The antibody covered a helical face and a neighbouring strand of a BolA family transcriptional regulator from a Legionellales bacterium. All structures and binding effects described here were predicted by computation, and none was measured.

Target sequence: MIDPRITALKDKLNSAFKPSFLDIIDDSHLHVGHAGAEDNKLHITIRIKAKALDNLKRIQQHKMIYSSMSKEIESHFHAISITIL

Starting antibody Fv: VH: QVQLQESGPGLVKPSETLSLTCTVSGGSLSGHYWSWIRQPPGKGLEWIGYISSSGSTYYNPSLKSRVTISVDTAKNQFSLNLNSVTAADTAVYYCARERVAYSGSGGVWFFFDVWGQGTPVTVSS VL: DIVMTQSPLSLPVTPGEPASMSCRSSQSLLNANGKILLDWYLQKPGQSPQLLIYLASNRFSGVSDRFSGSGSGTNFTLKISRVEAEDVGVYYCMQTIQDPDTFGPGTKVDIK

Computed backbone of the complex, before any changes:
């Protein structure tokens, strides 16, 4: 079963960017039991391609992604890796 | 565990092109920014530019007319070409990974977490 | 471009005593979250630079708690509470609030 926090994030990013590609990978199973890990937070990798991002400089690209998910970052995710395709 | 290693000729003649390659091991090019930084003898660090895994580039305006950074995803490498070199281009050249981080309270920020060992390049006739 | 300056350029230190150095930016480094996009790097003799401090005040993994950073939007300070021989090297501040990334000229820390 996919963690509902990932499903909710995927819905949010789909709505915000209408991406031609979006994948969110739950890496949390690779981090269980590691020192410093939060038990209730996820480790994820986001891979995204969206027209809204294609013509922006990198700082603006990441600011747009951040603003769409900032509350989720604070609440649900310990580590995030983002690949803009 | 990610490691970066610069390679290329240590001596380049004036007016020629300096070509360097950075080989990335222990990780993929995806998701990060891959930068070149140089340090002239006895001087500070100068950021040259970056390439993303998708091929997007940005070059320091002071060097922009002479710089090309490229990526070869099949070889897990990225490269620097600096045209029309002079003695002022003599430096140690570093490749580095610039990653982006997010936090709800901190926003978005960038930092260099992995550096190559550096490769000295002398421009001399 | 954002110009970064550092003082002093040379800082002789005595082991066991505190040390302090400063960095200044030509523009504010505050992001929309009120965080300062300023990194500190140490380049030990013969080595490549290594990250010490990010967001002006956060120690990177493995960095001694003898290092602390602070600052405002344009003025920043790095402190070493008790200098050790391994702290010798050149300390660079760098901003990432806008491209191009720019470094300060460095503060060279040497034992007296």
């Amino acid at each position: 079963m996919i963690d509902p926090r990932i499903t909710a994030l995927k819905d949010k990013l789909n709505s915000a960017f209408k991406p031609s590609f979006l994948d969110i990978i739950d890496d949390s199973h690779l981090h269980v039991g590691h020192a410093g890990a939060e038990d209730n937070k996820l480790h994820i990798t986001i891979r995204i391609k969206a027209k809204a991002l294609d013509n922006l400089k990198r700082i603006q690209q990441h600011k747009m992604i951040y603003s769409s998910m900032s509350k989720e970052i604070e609440s649900h995710f310990h580590a995030i890796s983002i690949t803009i395709l | 565990q990610v490691q970066l290693q610069e390679s290329g000729p240590g001596l380049v003649k004036p007016s020629e092109t300096l070509s360097l390659t950075c080989t990335v091991s222990g990780g993929s090019l995806s998701g990060h920014y891959w930068s070149w930084i140089r340090q002239p003898p006895g001087k500070g660090l100068e950021w040259i530019g970056y390439i993303s895994s998708s091929g997007s580039t940005y070059y320091n305006p002071s060097l922009k007319s002479r710089v090309t950074i490229s990526v070869d995803t099949a070889k897990n490498q990225f490269s620097l070409n600096l045209n029309s070199v002079t003695a002022a281009d003599t430096a140690v050249y570093y490749c580095a990974r610039e990653r982006v981080a997010y936090s709800g309270s901190g926003g978005v920020w960038f930092f260099f977490d992995v550096w190559g060992q550096g490769t000295p390049v002398t421009v001399s006739s | 471009d954002i110009v970064m300056t550092q003082s002093p350029l040379s800082l002789p230190v005595t082991p066991g005593e505190p040390a302090s150095m400063s960095c200044r930016s030509s523009q504010s480094l505050l992001n929309a979250n009120g965080k300062i996009l300023l990194d500190w790097y140490l380049q030990k003799p013969g080595q490549s630079p290594q990250l010490l401090i990010y967001l002006a005040s956060n120690r990177f993994s493995g960095v001694s708690d003898r290092f602390s950073g602070s600052g405002s939007g344009t003025n920043f300070t790095l402190k070493i509470s008790r200098v050790e021989a391994e702290d010798v090297g050149v300390y660079y501040c760098m901003q990432t609030i806008q491209d191009p990334d720019t470094f300060g000229p460095g503060t060279k820390v040497d034992i007296k």

Residues are numbered sequentially along each chain, not by an antibody scheme. At the start, target Arg58 formed salt bridges with heavy-chain Glu98 and light-chain Asp99 and Asp101, and lay against heavy-chain Tyr33, Tyr50 and Phe110. One helical turn along, target His62 met heavy-chain Tyr33, Val100, Tyr102, Val108 and Phe110. Each candidate was one edit to the incumbent, the best design so far, and was compared with it.

The first candidate changed heavy-chain tyrosine 102 to phenylalanine, and computed binding went down sharply. In CDR-H3, the tyrosine had hydrogen-bonded to target His62 and rested against His62, Tyr66, Ile73 and Ile82. Without its hydroxyl, the antibody could not be placed reliably. A wholly nonpolar ring may have suited this site poorly, though that did not prove this particular hydrogen bond necessary.

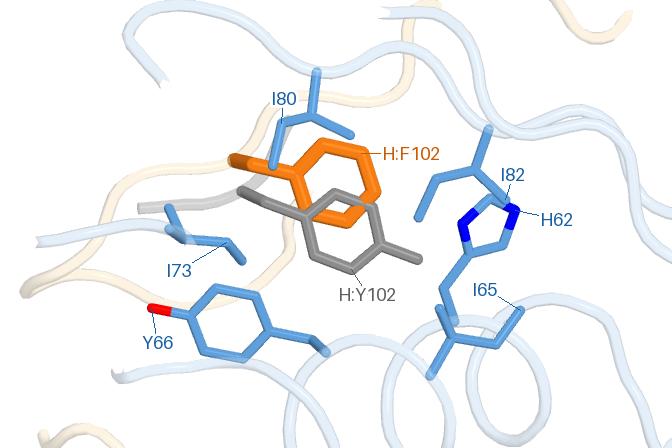
Heavy-chain tyrosine 102 (gray) to phenylalanine (orange), with target residues including His62, Tyr66 and Ile82 in blue. These views use one predicted model apiece and draw its polar contacts as dashes; the text goes by what most predictions agree on, which may be fewer bonds.

Changing heavy-chain tyrosine 50 to valine gave weaker predicted binding. Both side chains at this CDR-H2 position touched target Arg58, and in the variant heavy-chain Tyr58 also reached that arginine and hydrogen-bonded to target Gln61. These gains apparently did not make up for replacing a broad ring with a small branched group.

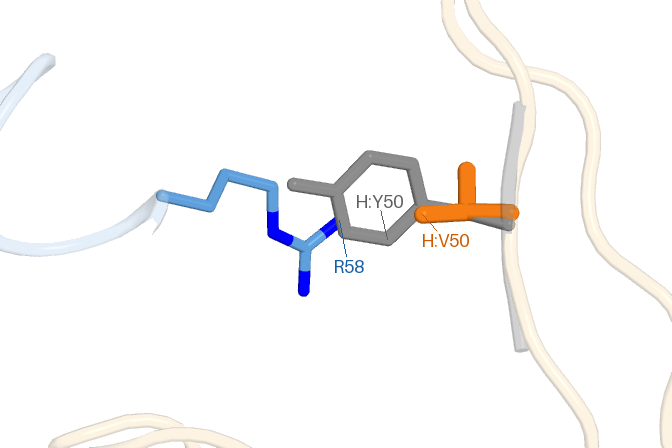
Heavy-chain tyrosine 50 to valine beside target Arg58, with the old binder superimposed on the new pose.

The edit of heavy-chain valine 100 to glutamine ranked far lower. The CDR-H3 valine had sat against target His62, whereas the variant had no dependable binding arrangement. A longer, polar side chain probably fitted badly where a compact hydrophobic one had been.

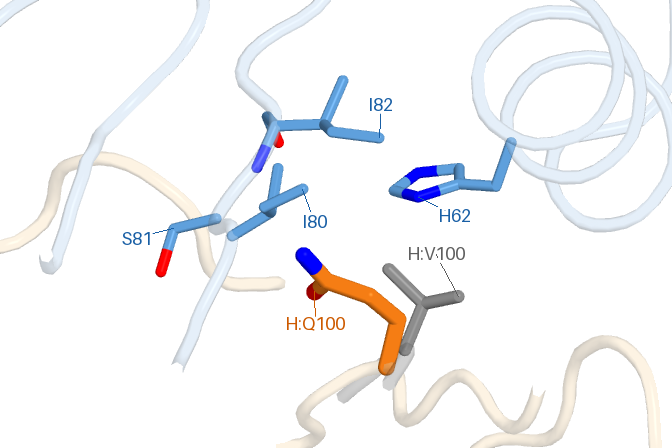
Heavy-chain valine 100 to glutamine, with target His62, Ile80, Ser81 and Ile82.

Changing heavy-chain valine 100 to tyrosine was predicted to destabilize the complex severely. The valine's contact with target His62 again gave way to an uncertain placement. Two chemically different, larger residues had now fared alike, suggesting limited room.

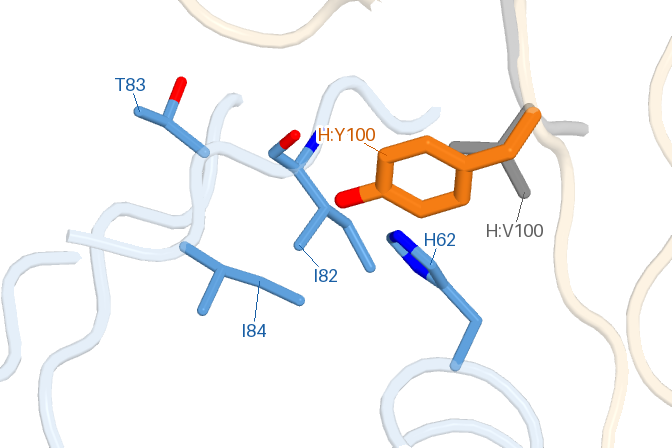
Heavy-chain valine 100 to tyrosine, overlaid on the earlier pose, with target His62, Ile82, Thr83 and Ile84.

With heavy-chain phenylalanine 110 to tyrosine, computed binding went down. This CDR-H3 ring kept its contacts with target Arg58 and Ile59 and gained a hydrogen bond to Arg58, but left His62, while light-chain Asp101 lost its salt bridge. The added hydroxyl may have disturbed the arrangement around an arginine already well supplied with polar partners.

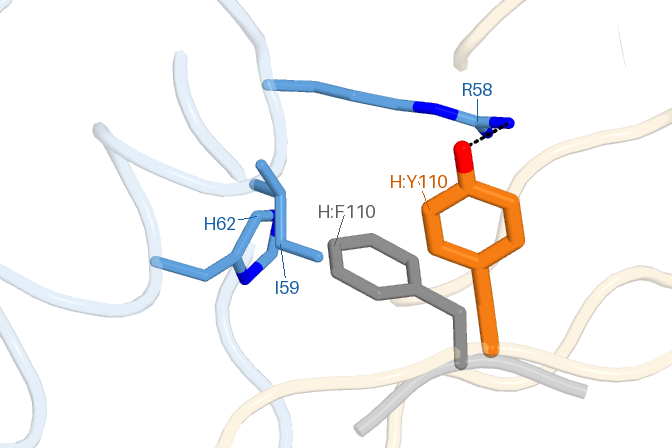
Heavy-chain phenylalanine 110 to tyrosine, with target Arg58, Ile59 and His62.

The next candidate, light-chain aspartate 99 to arginine, had much weaker predicted binding. The CDR-L3 aspartate had paired with target Arg58, and reversing its charge left no trustworthy model of the complex. Loss of the salt bridge, perhaps compounded by repulsion, was the likely cause.

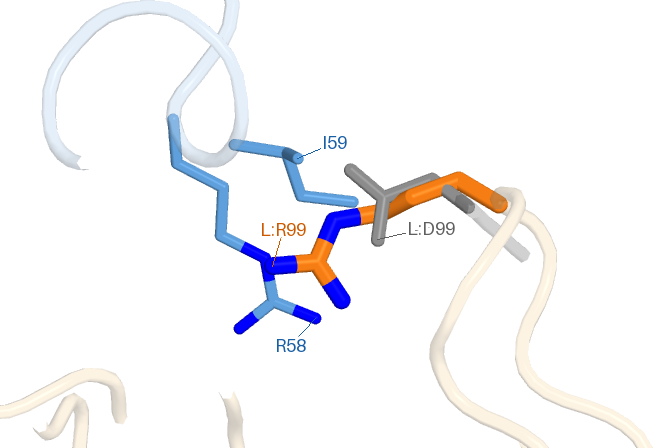
Light-chain aspartate 99 to arginine, overlaid on the earlier pose, with target Arg58 and Ile59.

Light-chain aspartate 99 to asparagine also ranked far lower. Asparagine preserved the size and some hydrogen-bonding capacity but could not form a salt bridge with target Arg58, and the antibody's position was again uncertain. This pointed to a need for the negative charge itself.

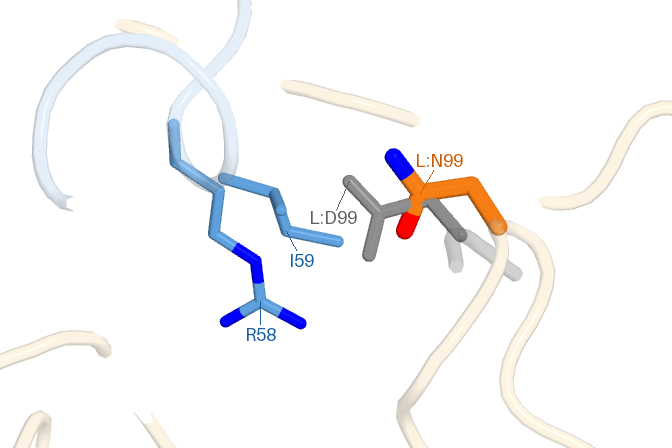
Light-chain aspartate 99 to asparagine, overlaid on the earlier pose, with target Arg58 and Ile59.

Changing light-chain aspartate 101 to tyrosine left predicted binding about the same, and the incumbent stayed. A hydrogen bond to target Arg58 replaced the salt bridge. The two CDR-L3 aspartates thus seemed unequal, since a neutral polar partner could stand in for this one.

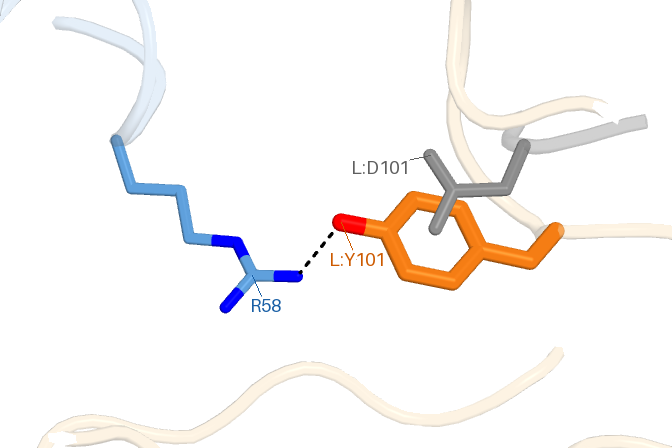
Light-chain aspartate 101 to tyrosine beside target Arg58.

Light-chain asparagine 33 to histidine ranked about level and was not kept. This CDR-L1 residue went from grazing target Tyr66 to grazing target Lys63. Exchanging one marginal contact for another presumably offered little to gain or lose.

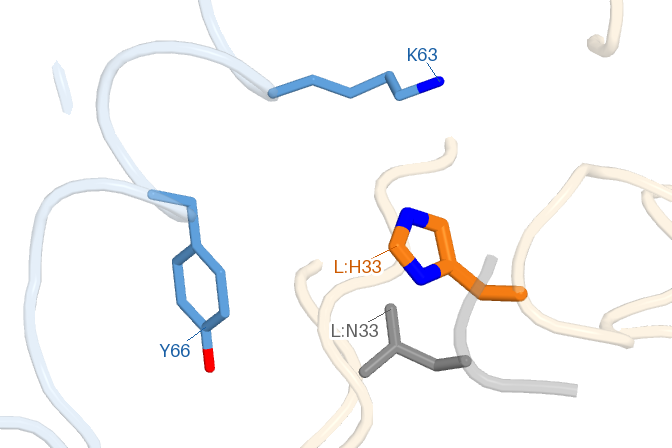
Light-chain asparagine 33 to histidine, with target Lys63 and Tyr66.

On changing heavy-chain tyrosine 33 to phenylalanine, computed binding went down steeply. The CDR-H1 tyrosine had pressed against target Arg58 and His62 and hydrogen-bonded to the latter. Although the ring remained, no convincing pose emerged, suggesting that the hydroxyl helped anchor the antibody on the helix.

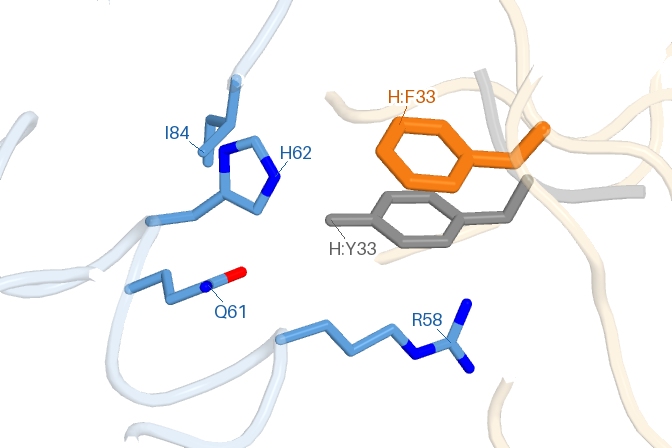
Heavy-chain tyrosine 33 to phenylalanine, overlaid on the earlier pose, with target Arg58, Gln61, His62 and Ile84.

The edit of heavy-chain serine 56 to arginine was predicted to stabilize the complex, and this candidate became the incumbent. The CDR-H2 serine had made no consistent contact. Arginine reached far enough to form a salt bridge with target Asp54, hydrogen-bond to the backbone of target Ile84 and Leu85, and lie against Leu85. Together these interactions apparently outweighed the nearby positive charge of target Lys49.

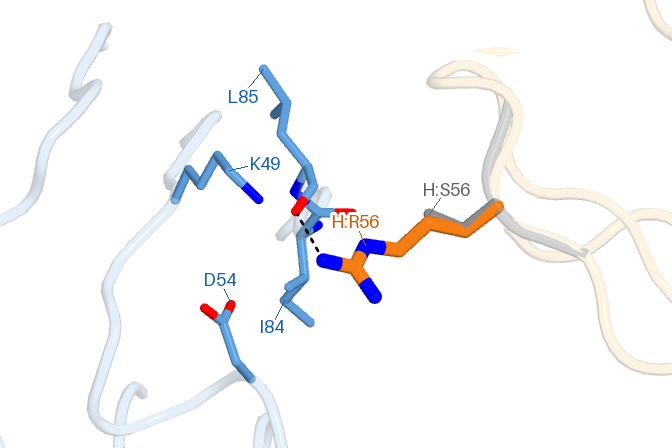
Heavy-chain serine 56 to arginine, with target Lys49, Asp54, Ile84 and Leu85 and the old binder superimposed on the new pose.

Made on this new incumbent, heavy-chain valine 100 to proline ranked lower. Proline touched target His62 just as valine had, so the contacts did not explain the drop. Its compactness may have made it less disruptive than glutamine or tyrosine, while its constrained backbone may have strained the loop.

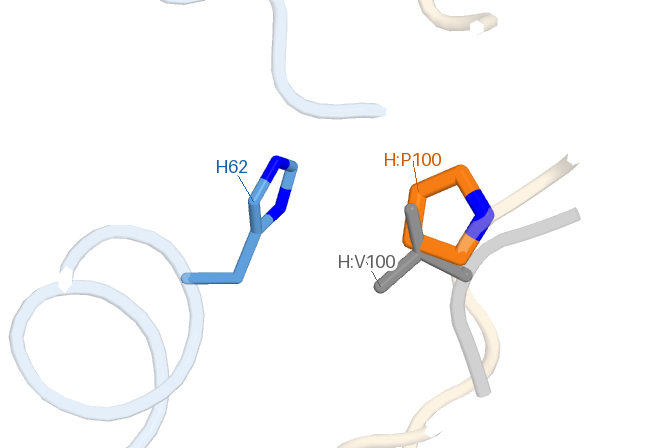
Heavy-chain valine 100 to proline beside target His62.

Heavy-chain tyrosine 102 to tryptophan left computed binding essentially unchanged and was not carried forward. Tryptophan stayed against target Tyr66 and reached Glu74, giving up the His62 hydrogen bond and the contacts with His62 and Ile82. That bond therefore appeared replaceable. The larger ring, with its own polar NH, may have compensated in a way phenylalanine could not.

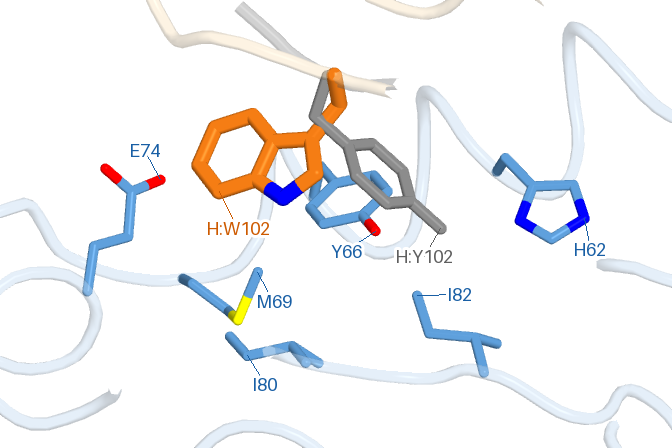
Heavy-chain tyrosine 102 to tryptophan, with target residues including His62, Tyr66, Glu74 and Ile82.

Changing heavy-chain phenylalanine 110 to serine made predicted binding far weaker. Where the ring had covered target Arg58, Ile59 and His62, serine only brushed Ile59. Heavy-chain Arg56 no longer lay close to target Lys49, but any relief from repulsion was probably small beside the lost packing.

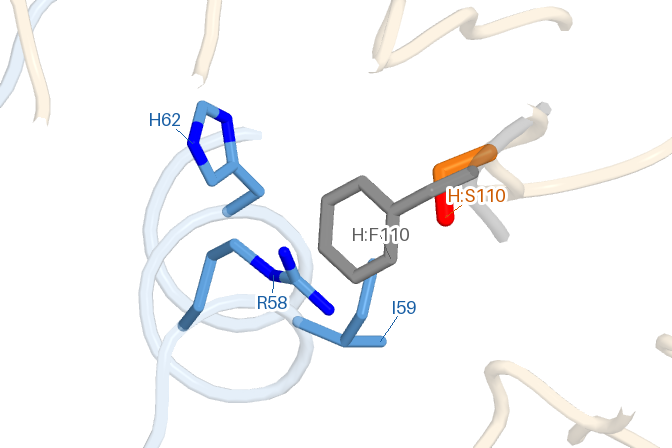
Heavy-chain phenylalanine 110 to serine, with target Arg58, Ile59 and His62.

With heavy-chain glycine 104 to serine, computed binding went up, and the edit was kept. In the incumbent, this CDR-H3 glycine had no persistent contact, and serine only skimmed target Glu74. So faint a contact hardly explained the gain, though replacing a flexible glycine may have steadied the loop.

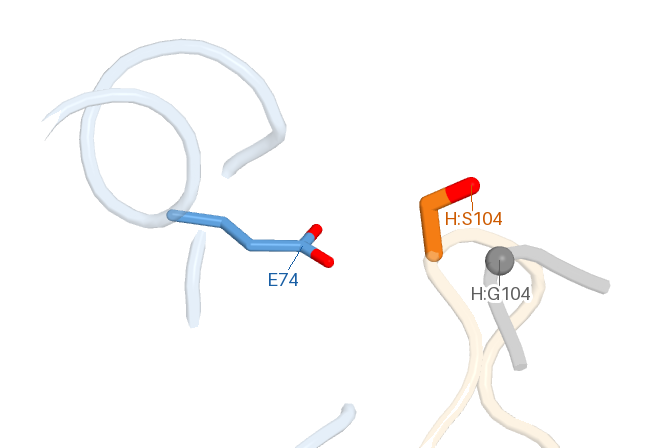
Heavy-chain glycine 104 to serine beside target Glu74.

The best design overall carried two heavy-chain edits, serine 56 to arginine and glycine 104 to serine. It ranked far higher than the start, although its interface was predicted with only moderate confidence.

Final design: VH: QVQLQESGPGLVKPSETLSLTCTVSGGSLSGHYWSWIRQPPGKGLEWIGYISSSGRTYYNPSLKSRVTISVDTAKNQFSLNLNSVTAADTAVYYCARERVAYSSSGGVWFFFDVWGQGTPVTVSS VL: DIVMTQSPLSLPVTPGEPASMSCRSSQSLLNANGKILLDWYLQKPGQSPQLLIYLASNRFSGVSDRFSGSGSGTNFTLKISRVEAEDVGVYYCMQTIQDPDTFGPGTKVDIK

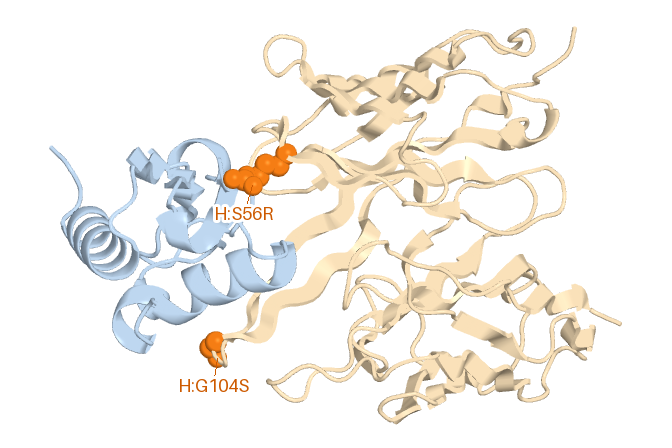
The final complex, with the target pale blue, the binder pale orange and the side chains that differ from the start as orange spheres.

The predictions favored a binder built around target Arg58 and His62. At Arg58, they called for a negative charge at light-chain 99, the tyrosine ring at heavy-chain 50 and a nonpolar aromatic ring at heavy-chain 110. Light-chain 101 accepted aspartate or tyrosine, and the salt bridge from heavy-chain Glu98 went untested. Around His62, they favored a hydroxyl-bearing tyrosine at heavy-chain 33 and a compact valine at heavy-chain 100, with tyrosine or tryptophan at heavy-chain 102 against target Tyr66.

The predicted gains came from positions without a steady contact in the incumbent: a long, positive arginine at heavy-chain 56 that reached target Asp54 and the C-terminal backbone, and a small serine at heavy-chain 104. The predictions argued against neutralizing or reversing light-chain Asp99, removing the hydroxyl from heavy-chain Tyr33 or Tyr102, putting bulk or proline at heavy-chain 100, shrinking heavy-chain Tyr50 or Phe110, and adding a hydroxyl to that phenylalanine.